Designing a minibinder against SecB

Our target is the preprotein translocase subunit SecB. The site of interest combines an exposed strand edge, a neighboring helix and a proline-rich loop.

Target sequence: MQVIGFNFTKISAKRELKIENYSQNTNIEFLDLEKEKIELLKDLDAIKIIFKYSVEYKSNKEKEKPCAELIFEGHIVLALSKKESSDILKSWKKKQIPPNIQISLFNLILKKCSPKAVYIADELNIPSPVPLPKITPKQKEE

Starting binder, 69 residues: QSLQRKLNLAFRRYLQALARGDPRETERREAELSAVMLEVILRQYREYKRGKGGFPPNRISFTFDPDAQ

Backbone model:
């Protein structure tokens, strides 16, 4: 298995005027999985996996509506053997991804999304979704 | 929930390592996070297989209290 593509298709962030007494929840979800044809991969299949990464900030006062959110959607393209491709497509009929592949994809998504989430949160004066170290190029405000 | 708390802590430590930019610490914390994620995924799979409802594992969730260390 080899990752041959990573692309964002949506980057969205919004906040209300006031953010107080919140909890934050980070979610990663696989939305869809489809086979693609890439002409240069004669002995391999390309599998496109659509993902969503989100951070929600929910106030204790109004738990149903987030007071801030970050949403990243995109897709990952994997080069797989014909057997691996068949196995993952079969697994996806039950909305499952093999655990070893799933962990690798979660780690990749975290690696790609976490720095962007920090940057965008700073731009909107949303509390950082990542606990910032003492020595960082970005200033901590709060 | 002992396992969820374990996941949240491993996630926090991984993100802190990533922000510090130390490749060795980041690799170590990634391995720790991956081990806990595997436990979570396998539990979700067993619960789904036993017909306890819910969806098969295709998602993972992490929660922070910003006042926690």
């Amino acid at each position: 298995m080899q990752v041959i593509g990573f692309n964002f298709t949506k980057i969205s962030a919004k906040r209300e005027l006031k953010i107080e007494n919140y909890s934050q929840n980070t979610n990663i979800e696989f939305l869809d999985l489809e086979k693609e044809k890439i002409e240069l991969l004669k002995d391999l299949d390309a599998i496109k996996i659509i993902f969503k990464y989100s951070v929600e900030y929910k106030s204790n006062k109004e738990k149903e509506k987030p007071c801030a959110e970050l949403i990243f959607e995109g897709h990952i393209v994997l080069a797989l053997s014909k057997k691996e491709s068949s196995d993952i497509l079969k697994s996806w009929k039950k909305k499952q991804i093999p655990p070893n592949i799933q962990i690798s994809l979660f780690n990749l998504i975290l690696k790609k999304c976490s720095p962007k989430a920090v940057y965008i949160a700073d731009e909107l004066n949303i509390p950082s979704p990542v606990p910032l170290p003492k020595i960082t190029p970005k200033q901590k405000e709060e | 929930q002992s396992l969820q708390r374990k996941l949240n802590l491993a996630f926090r430590r991984y993100l802190q390592a990533l922000a510090r930019g130390d490749p060795r610490e980041t690799e170590r914390r990634e391995a720790e996070l991956s081990a806990v994620m595997l436990e979570v995924i396998l539990r979700q799979y067993r619960e789904y297989k036993r017909g306890k409802g819910g969806f098969p594992p295709n998602r993972i969730s992490f929660t922070f209290d910003p006042d926690a260390q």

The binder lays two helices against the target and pairs its strand with the target's, from Gln24 to Phe30. Nothing here is measured in a lab: the structures are computed, and so is every effect. Each variant swaps binder residues in the best design so far, which we call the reference, and is compared with it.

1. We begin with N58E and F62I. Asn58, in the loop before the binder's strand, touches target Trp92 and pairs backbones with Phe30; Phe62, in the strand, pairs with and rests against target Thr26. Predicted affinity worsens. No reliable bound arrangement emerges, and we cannot tell whether the new charge, the smaller side chain or both are responsible.

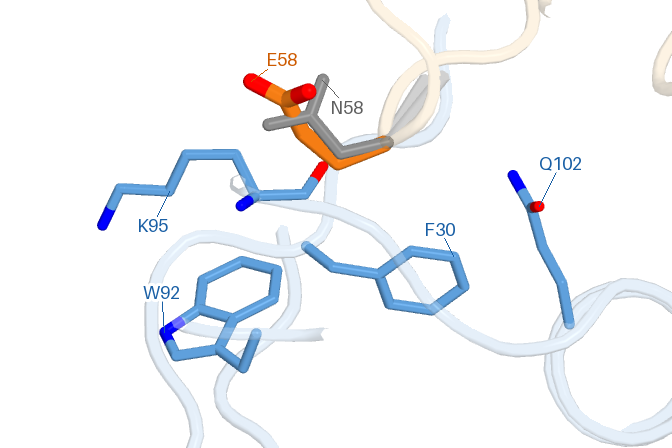
N58E beside target Phe30 and Trp92, with the old side chain gray, the new one orange and target residues blue. These views use one predicted model apiece and draw its polar contacts as dashes; the description keeps to bonds found in a majority of the models.

2. Now take N58L, at the same loop position beside target Trp92 and Phe30. Applied to the reference, it is predicted to be binding-neutral. Leucine keeps both contacts and also reaches target Lys95, Gln96 and Ile97. Touching more residues evidently need not help, and the starting design stays.

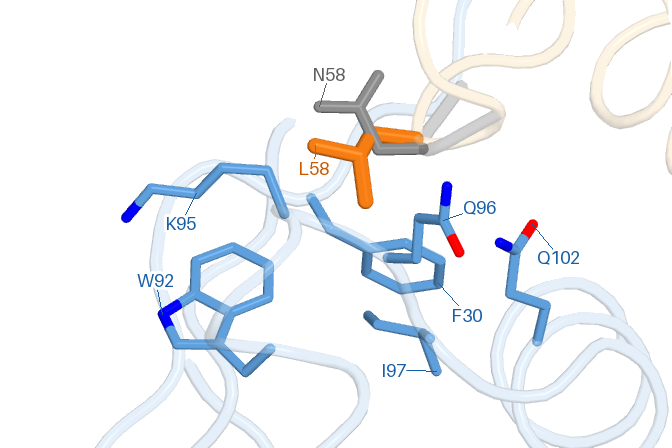
N58L with target Phe30, Trp92, Lys95, Gln96 and Ile97.

3. Y45M replaces a tyrosine in the binder's second helix that lies against target Gln96. The modelled hold is neither tighter nor looser. Methionine meets target Ile103 instead, and the binder shifts, gaining contacts at target Val130 and Pro131 while losing some at Thr26 and Leu110. These may cancel out. We keep tyrosine.

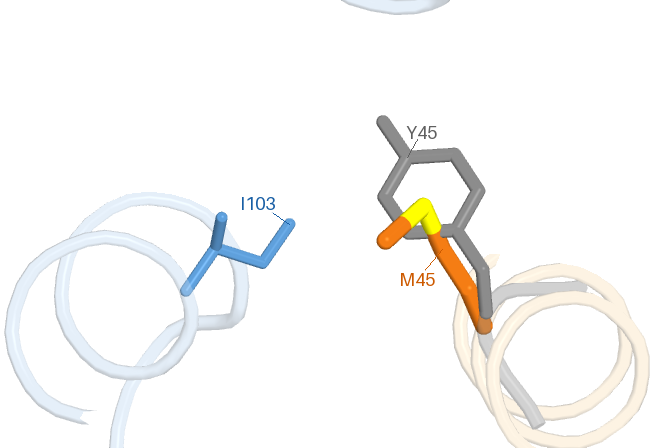
Y45M near target Ile103, with the old binder laid onto the new pose.

4. F64Y adds a hydroxyl to a binder strand residue that touches target Gln24 and pairs with its backbone. Predicted affinity improves. Tyrosine preserves those interactions and also reaches target Pro131, so it may help by bridging the target's strand and loop. This becomes the reference.

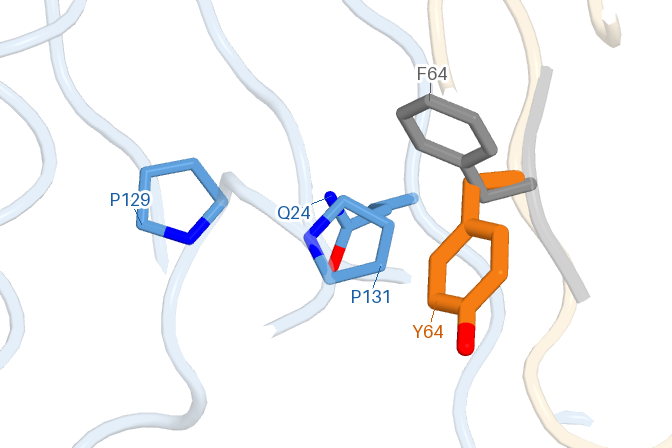
F64Y with target Gln24, Pro129 and Pro131.

5. Elsewhere on the binder's strand, I60H replaces an isoleucine that pairs with target Ile28 and sits against Phe106. This swap is predicted to strongly disfavor binding. The binder can no longer be placed with confidence, plausibly because a polar ring suits this greasy patch poorly. Isoleucine stays.

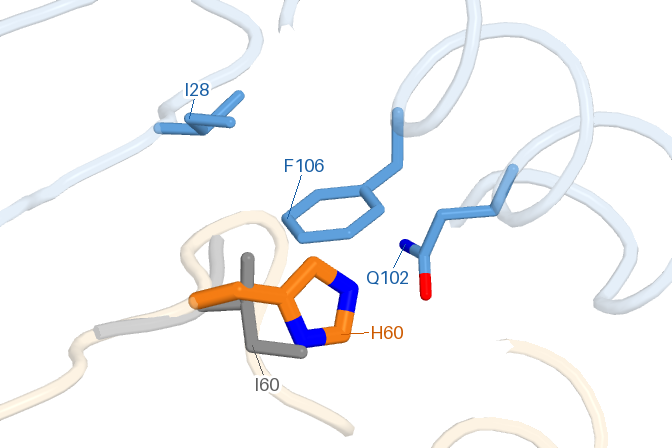
I60H with target Ile28, Gln102 and Phe106.

6. In the binder's first helix, Q16R changes a glutamine resting on target Pro131. The computed hold is about the same. Arginine only grazes target Pro131 and Glu141, while binder Leu15 picks up contact with that proline. The charge seems to find no firm partner, and we keep glutamine.

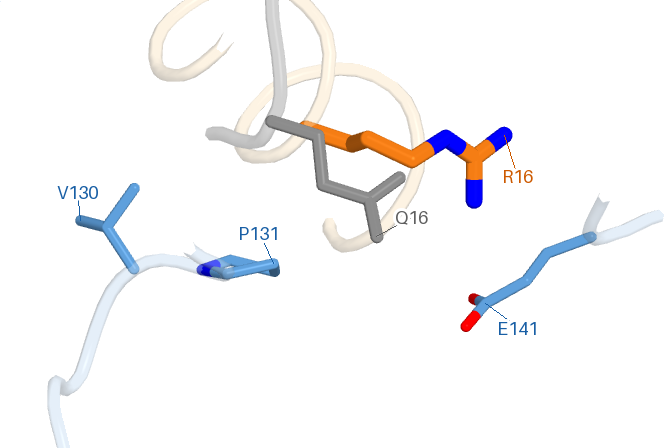
Q16R with target Val130, Pro131 and Glu141.

7. R13K alters a residue on the same helix that has no lasting contact with the target. Predicted affinity is maintained. Lysine makes none either, as we might expect when the charge is conserved outside the interface. The reference stands.

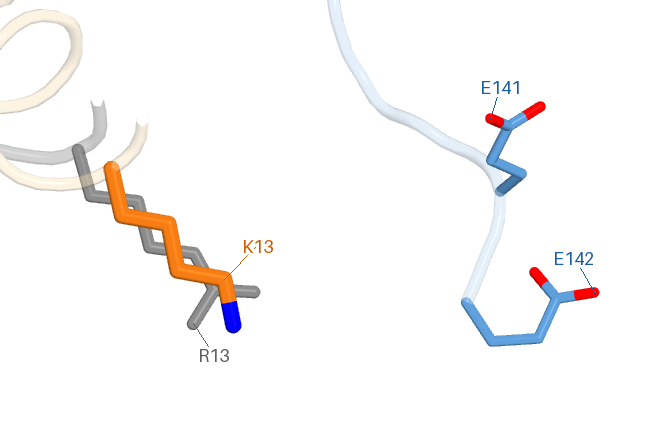
R13K with target Glu141 and Glu142.

8. R20A trims a first-helix arginine that just brushes target Pro133. Applied to the reference, it comes out neutral for predicted binding. Alanine has no persistent contact, suggesting that the long side chain contributes little. The swap is not carried forward.

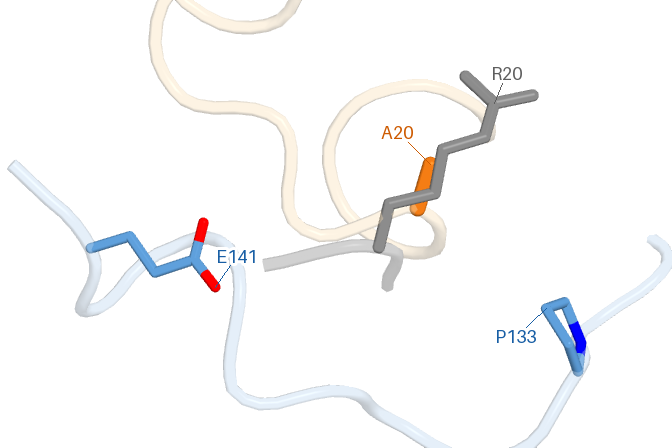
R20A with target Pro133 and Glu141.

9. Here R12L and A19H come together in the first helix. Binder Arg12 lies against target Pro131, while binder Ala19 scarcely reaches target Val130 and Pro133. The modelled hold is tighter. Leucine retains the proline contact and histidine settles against Val130, although binder Ile41 loses target Phe106. A better fit to the target's nonpolar loop is a likely reason, but neither swap can be credited alone. Both enter the reference.

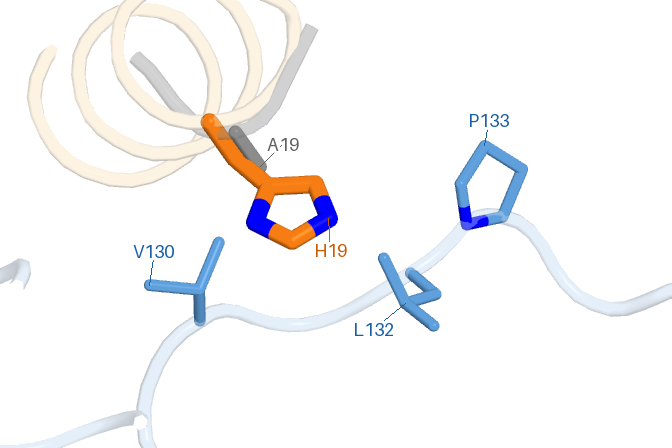
A19H with target Val130, Leu132 and Pro133.

10. Back on the strand, we have R59S and T63E. Binder Arg59 forms a salt bridge with target Glu29, and binder Thr63 lightly touches target Gln24 and Asn25. Predicted affinity holds steady. Serine still touches Glu29 without the bridge, and the glutamate remains peripheral. Binder Glu30 also loses its salt bridge to target Lys111, but the backbone of binder Ile60 gains a hydrogen bond to target Asn27, which may compensate. Neither swap is kept.

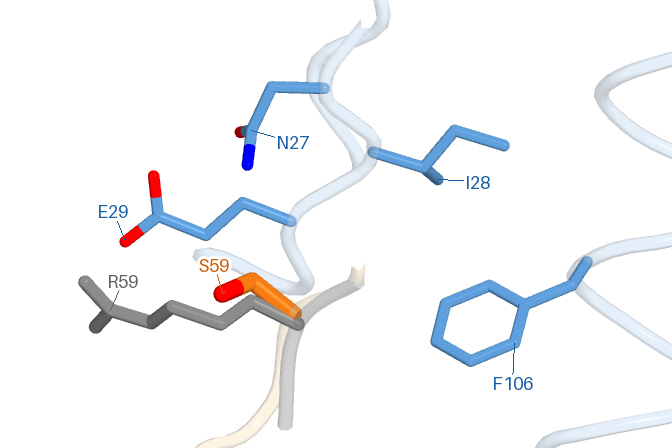
R59S with target Asn27, Ile28 and Glu29.

11. Y45R returns us to the second-helix tyrosine beside target Gln96. Applied to the reference, it is predicted to favor binding. Arginine touches target Gln96 and Pro99, and hydrogen-bonds to Gln102 and the backbone of Ile97. Meanwhile binder His19 gains target Leu132, and binder Ile41 loses target Pro99. The hydrogen bonds, seen with neither tyrosine nor methionine, probably explain the gain. This is our new reference.

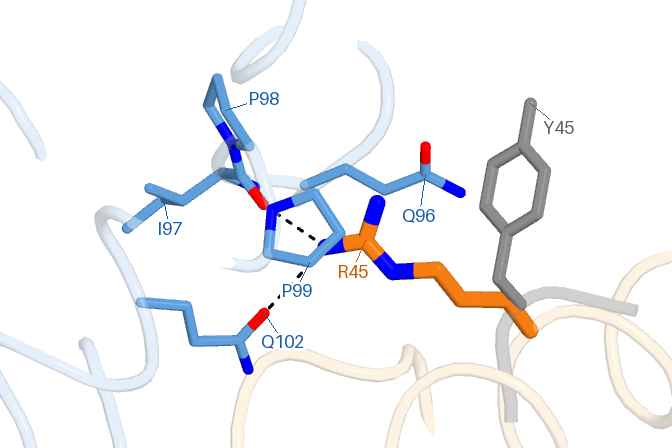
Y45R with target Gln96, Ile97, Pro99 and Gln102.

12. I60E puts an acid where the binder's isoleucine meets target Ile28 and Phe106. The computed hold is far looser, and no dependable pose is found. Burying a charge is costly, and together with the histidine variant this suggests that the position needs a hydrophobic side chain. We retain isoleucine.

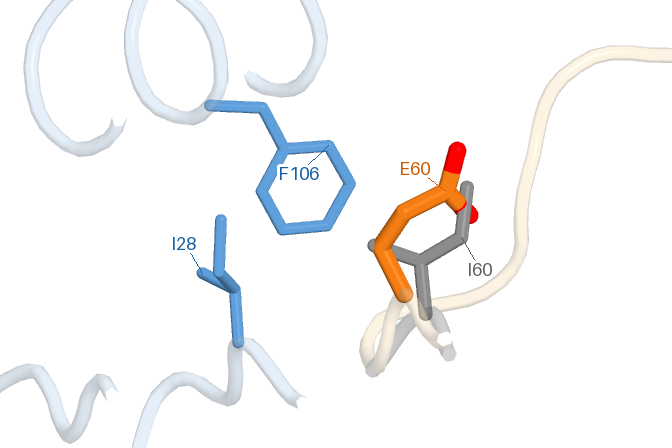
I60E with target Ile28 and Phe106.

13. M37Y replaces a second-helix methionine nestled against target Ile103 and Phe106. Predicted affinity worsens sharply. Yet tyrosine keeps both contacts and hydrogen-bonds to target Gln102, and other binder residues gain contacts too. The contacts do not explain the loss; perhaps a rigid ring strains a space that suits a flexible chain. Methionine stays.

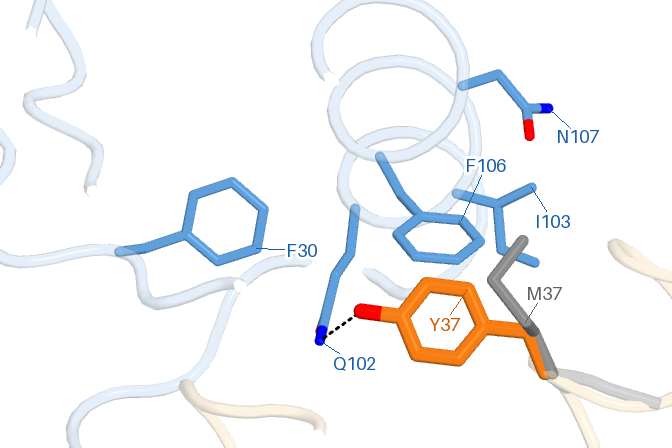
M37Y with target Gln102, Ile103 and Phe106.

14. This variant combines N58L with T63Y. In the current reference, Asn58 touches target Trp92 and bonds to the Phe30 backbone through both its backbone and its side chain; binder Thr63 hydrogen-bonds to target Asn25. The pair is predicted to be binding-neutral. Both side-chain bonds go, while leucine adds target Lys95, Gln96 and Ile97, and tyrosine leans on Asn25. Added packing may offset the lost bonds. The reference is unchanged.

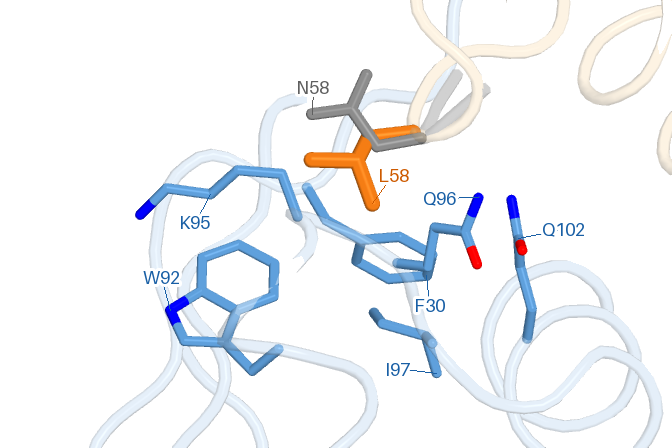
N58L among target Phe30, Trp92, Lys95, Gln96 and Ile97.

15. Consider Q16W with N58Q. Binder Gln16 now hydrogen-bonds to the backbone of target Pro131, and binder Asn58 engages target Phe30 and Trp92 as before. The modelled hold is looser. Tryptophan keeps the hydrogen bond and spreads over target Pro131, Leu132 and Pro133. The new glutamine touches Phe30 and Trp92 but lacks asparagine's side-chain bond. Leucine lacks it too, with no evident penalty, so the cause is unclear. We keep neither swap.

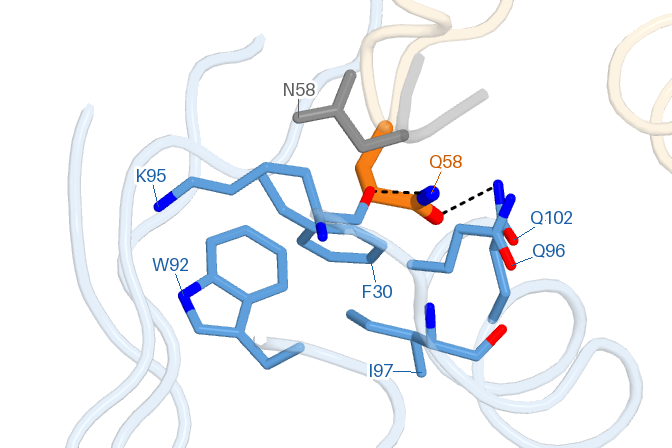
N58Q with target Phe30, Trp92 and Gln102.

16. H19F and L33Y change one residue in each binder helix. His19 rests on target Val130 and Leu132, while binder Leu33 skims target Asn107 and Leu110. Together the swaps are predicted to strongly disfavor binding. Phenylalanine extends its reach to target Ser114, Pro115 and Val118, tyrosine remains marginal, and binder Glu30 loses target Asn107. Extra bulk may disturb how the helices sit, but we cannot separate the two swaps. Both are dropped.

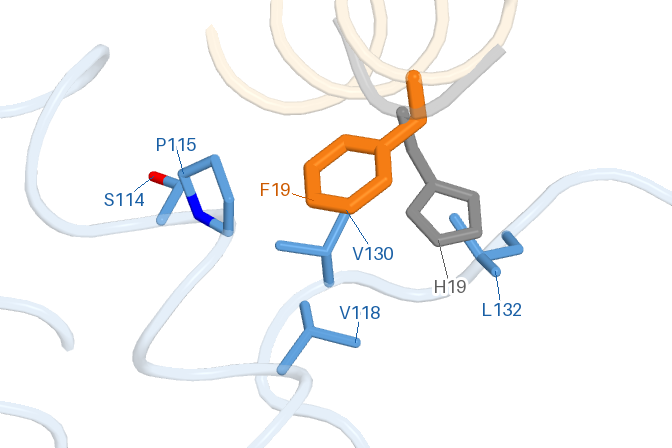
H19F with target Ser114, Pro115, Val118, Val130 and Leu132.

The best design overall is variant 11, which carries R12L, A19H, Y45R and F64Y. It is predicted to bind far better than the starting design, with a confidently modelled interface.

Final sequence: QSLQRKLNLAFLRYLQALHRGDPRETERREAELSAVMLEVILRQRREYKRGKGGFPPNRISFTYDPDAQ

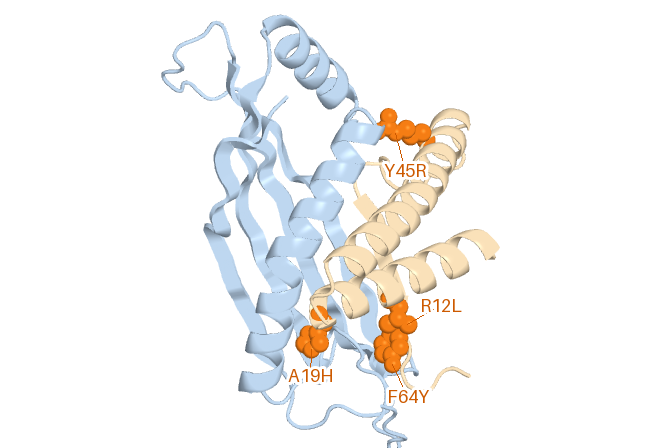
The whole final complex, with the target pale blue, the binder pale orange and side chains that differ from the start as orange spheres.

So what does SecB want from a binder? The predictions favor backbone pairing from binder positions 58, 60, 62 and 64 to target Phe30, Ile28, Thr26 and Gln24. Beside that strand, they favor nonpolar, nonaromatic side chains against target Phe106, supplied here by binder Ile60 and Met37.

Around this core, they favor arginine at binder position 45, hydrogen-bonding to target Ile97 and Gln102, and tyrosine at 64, reaching target Pro131. Binder Leu12 and His19, tested as a pair, suit the loop around that proline. Binder positions 13, 20, 59 and 63 tolerate the swaps tried, without predicted gain.

Above all, the predictions argue against polar or charged residues at binder position 60, tyrosine at 37, and phenylalanine at 19 combined with tyrosine at 33. They also disfavor N58E with F62I, and Q16W with N58Q. Several disfavored variants add contacts, so ask whether a side chain's shape and chemistry suit its surroundings before valuing how much it touches.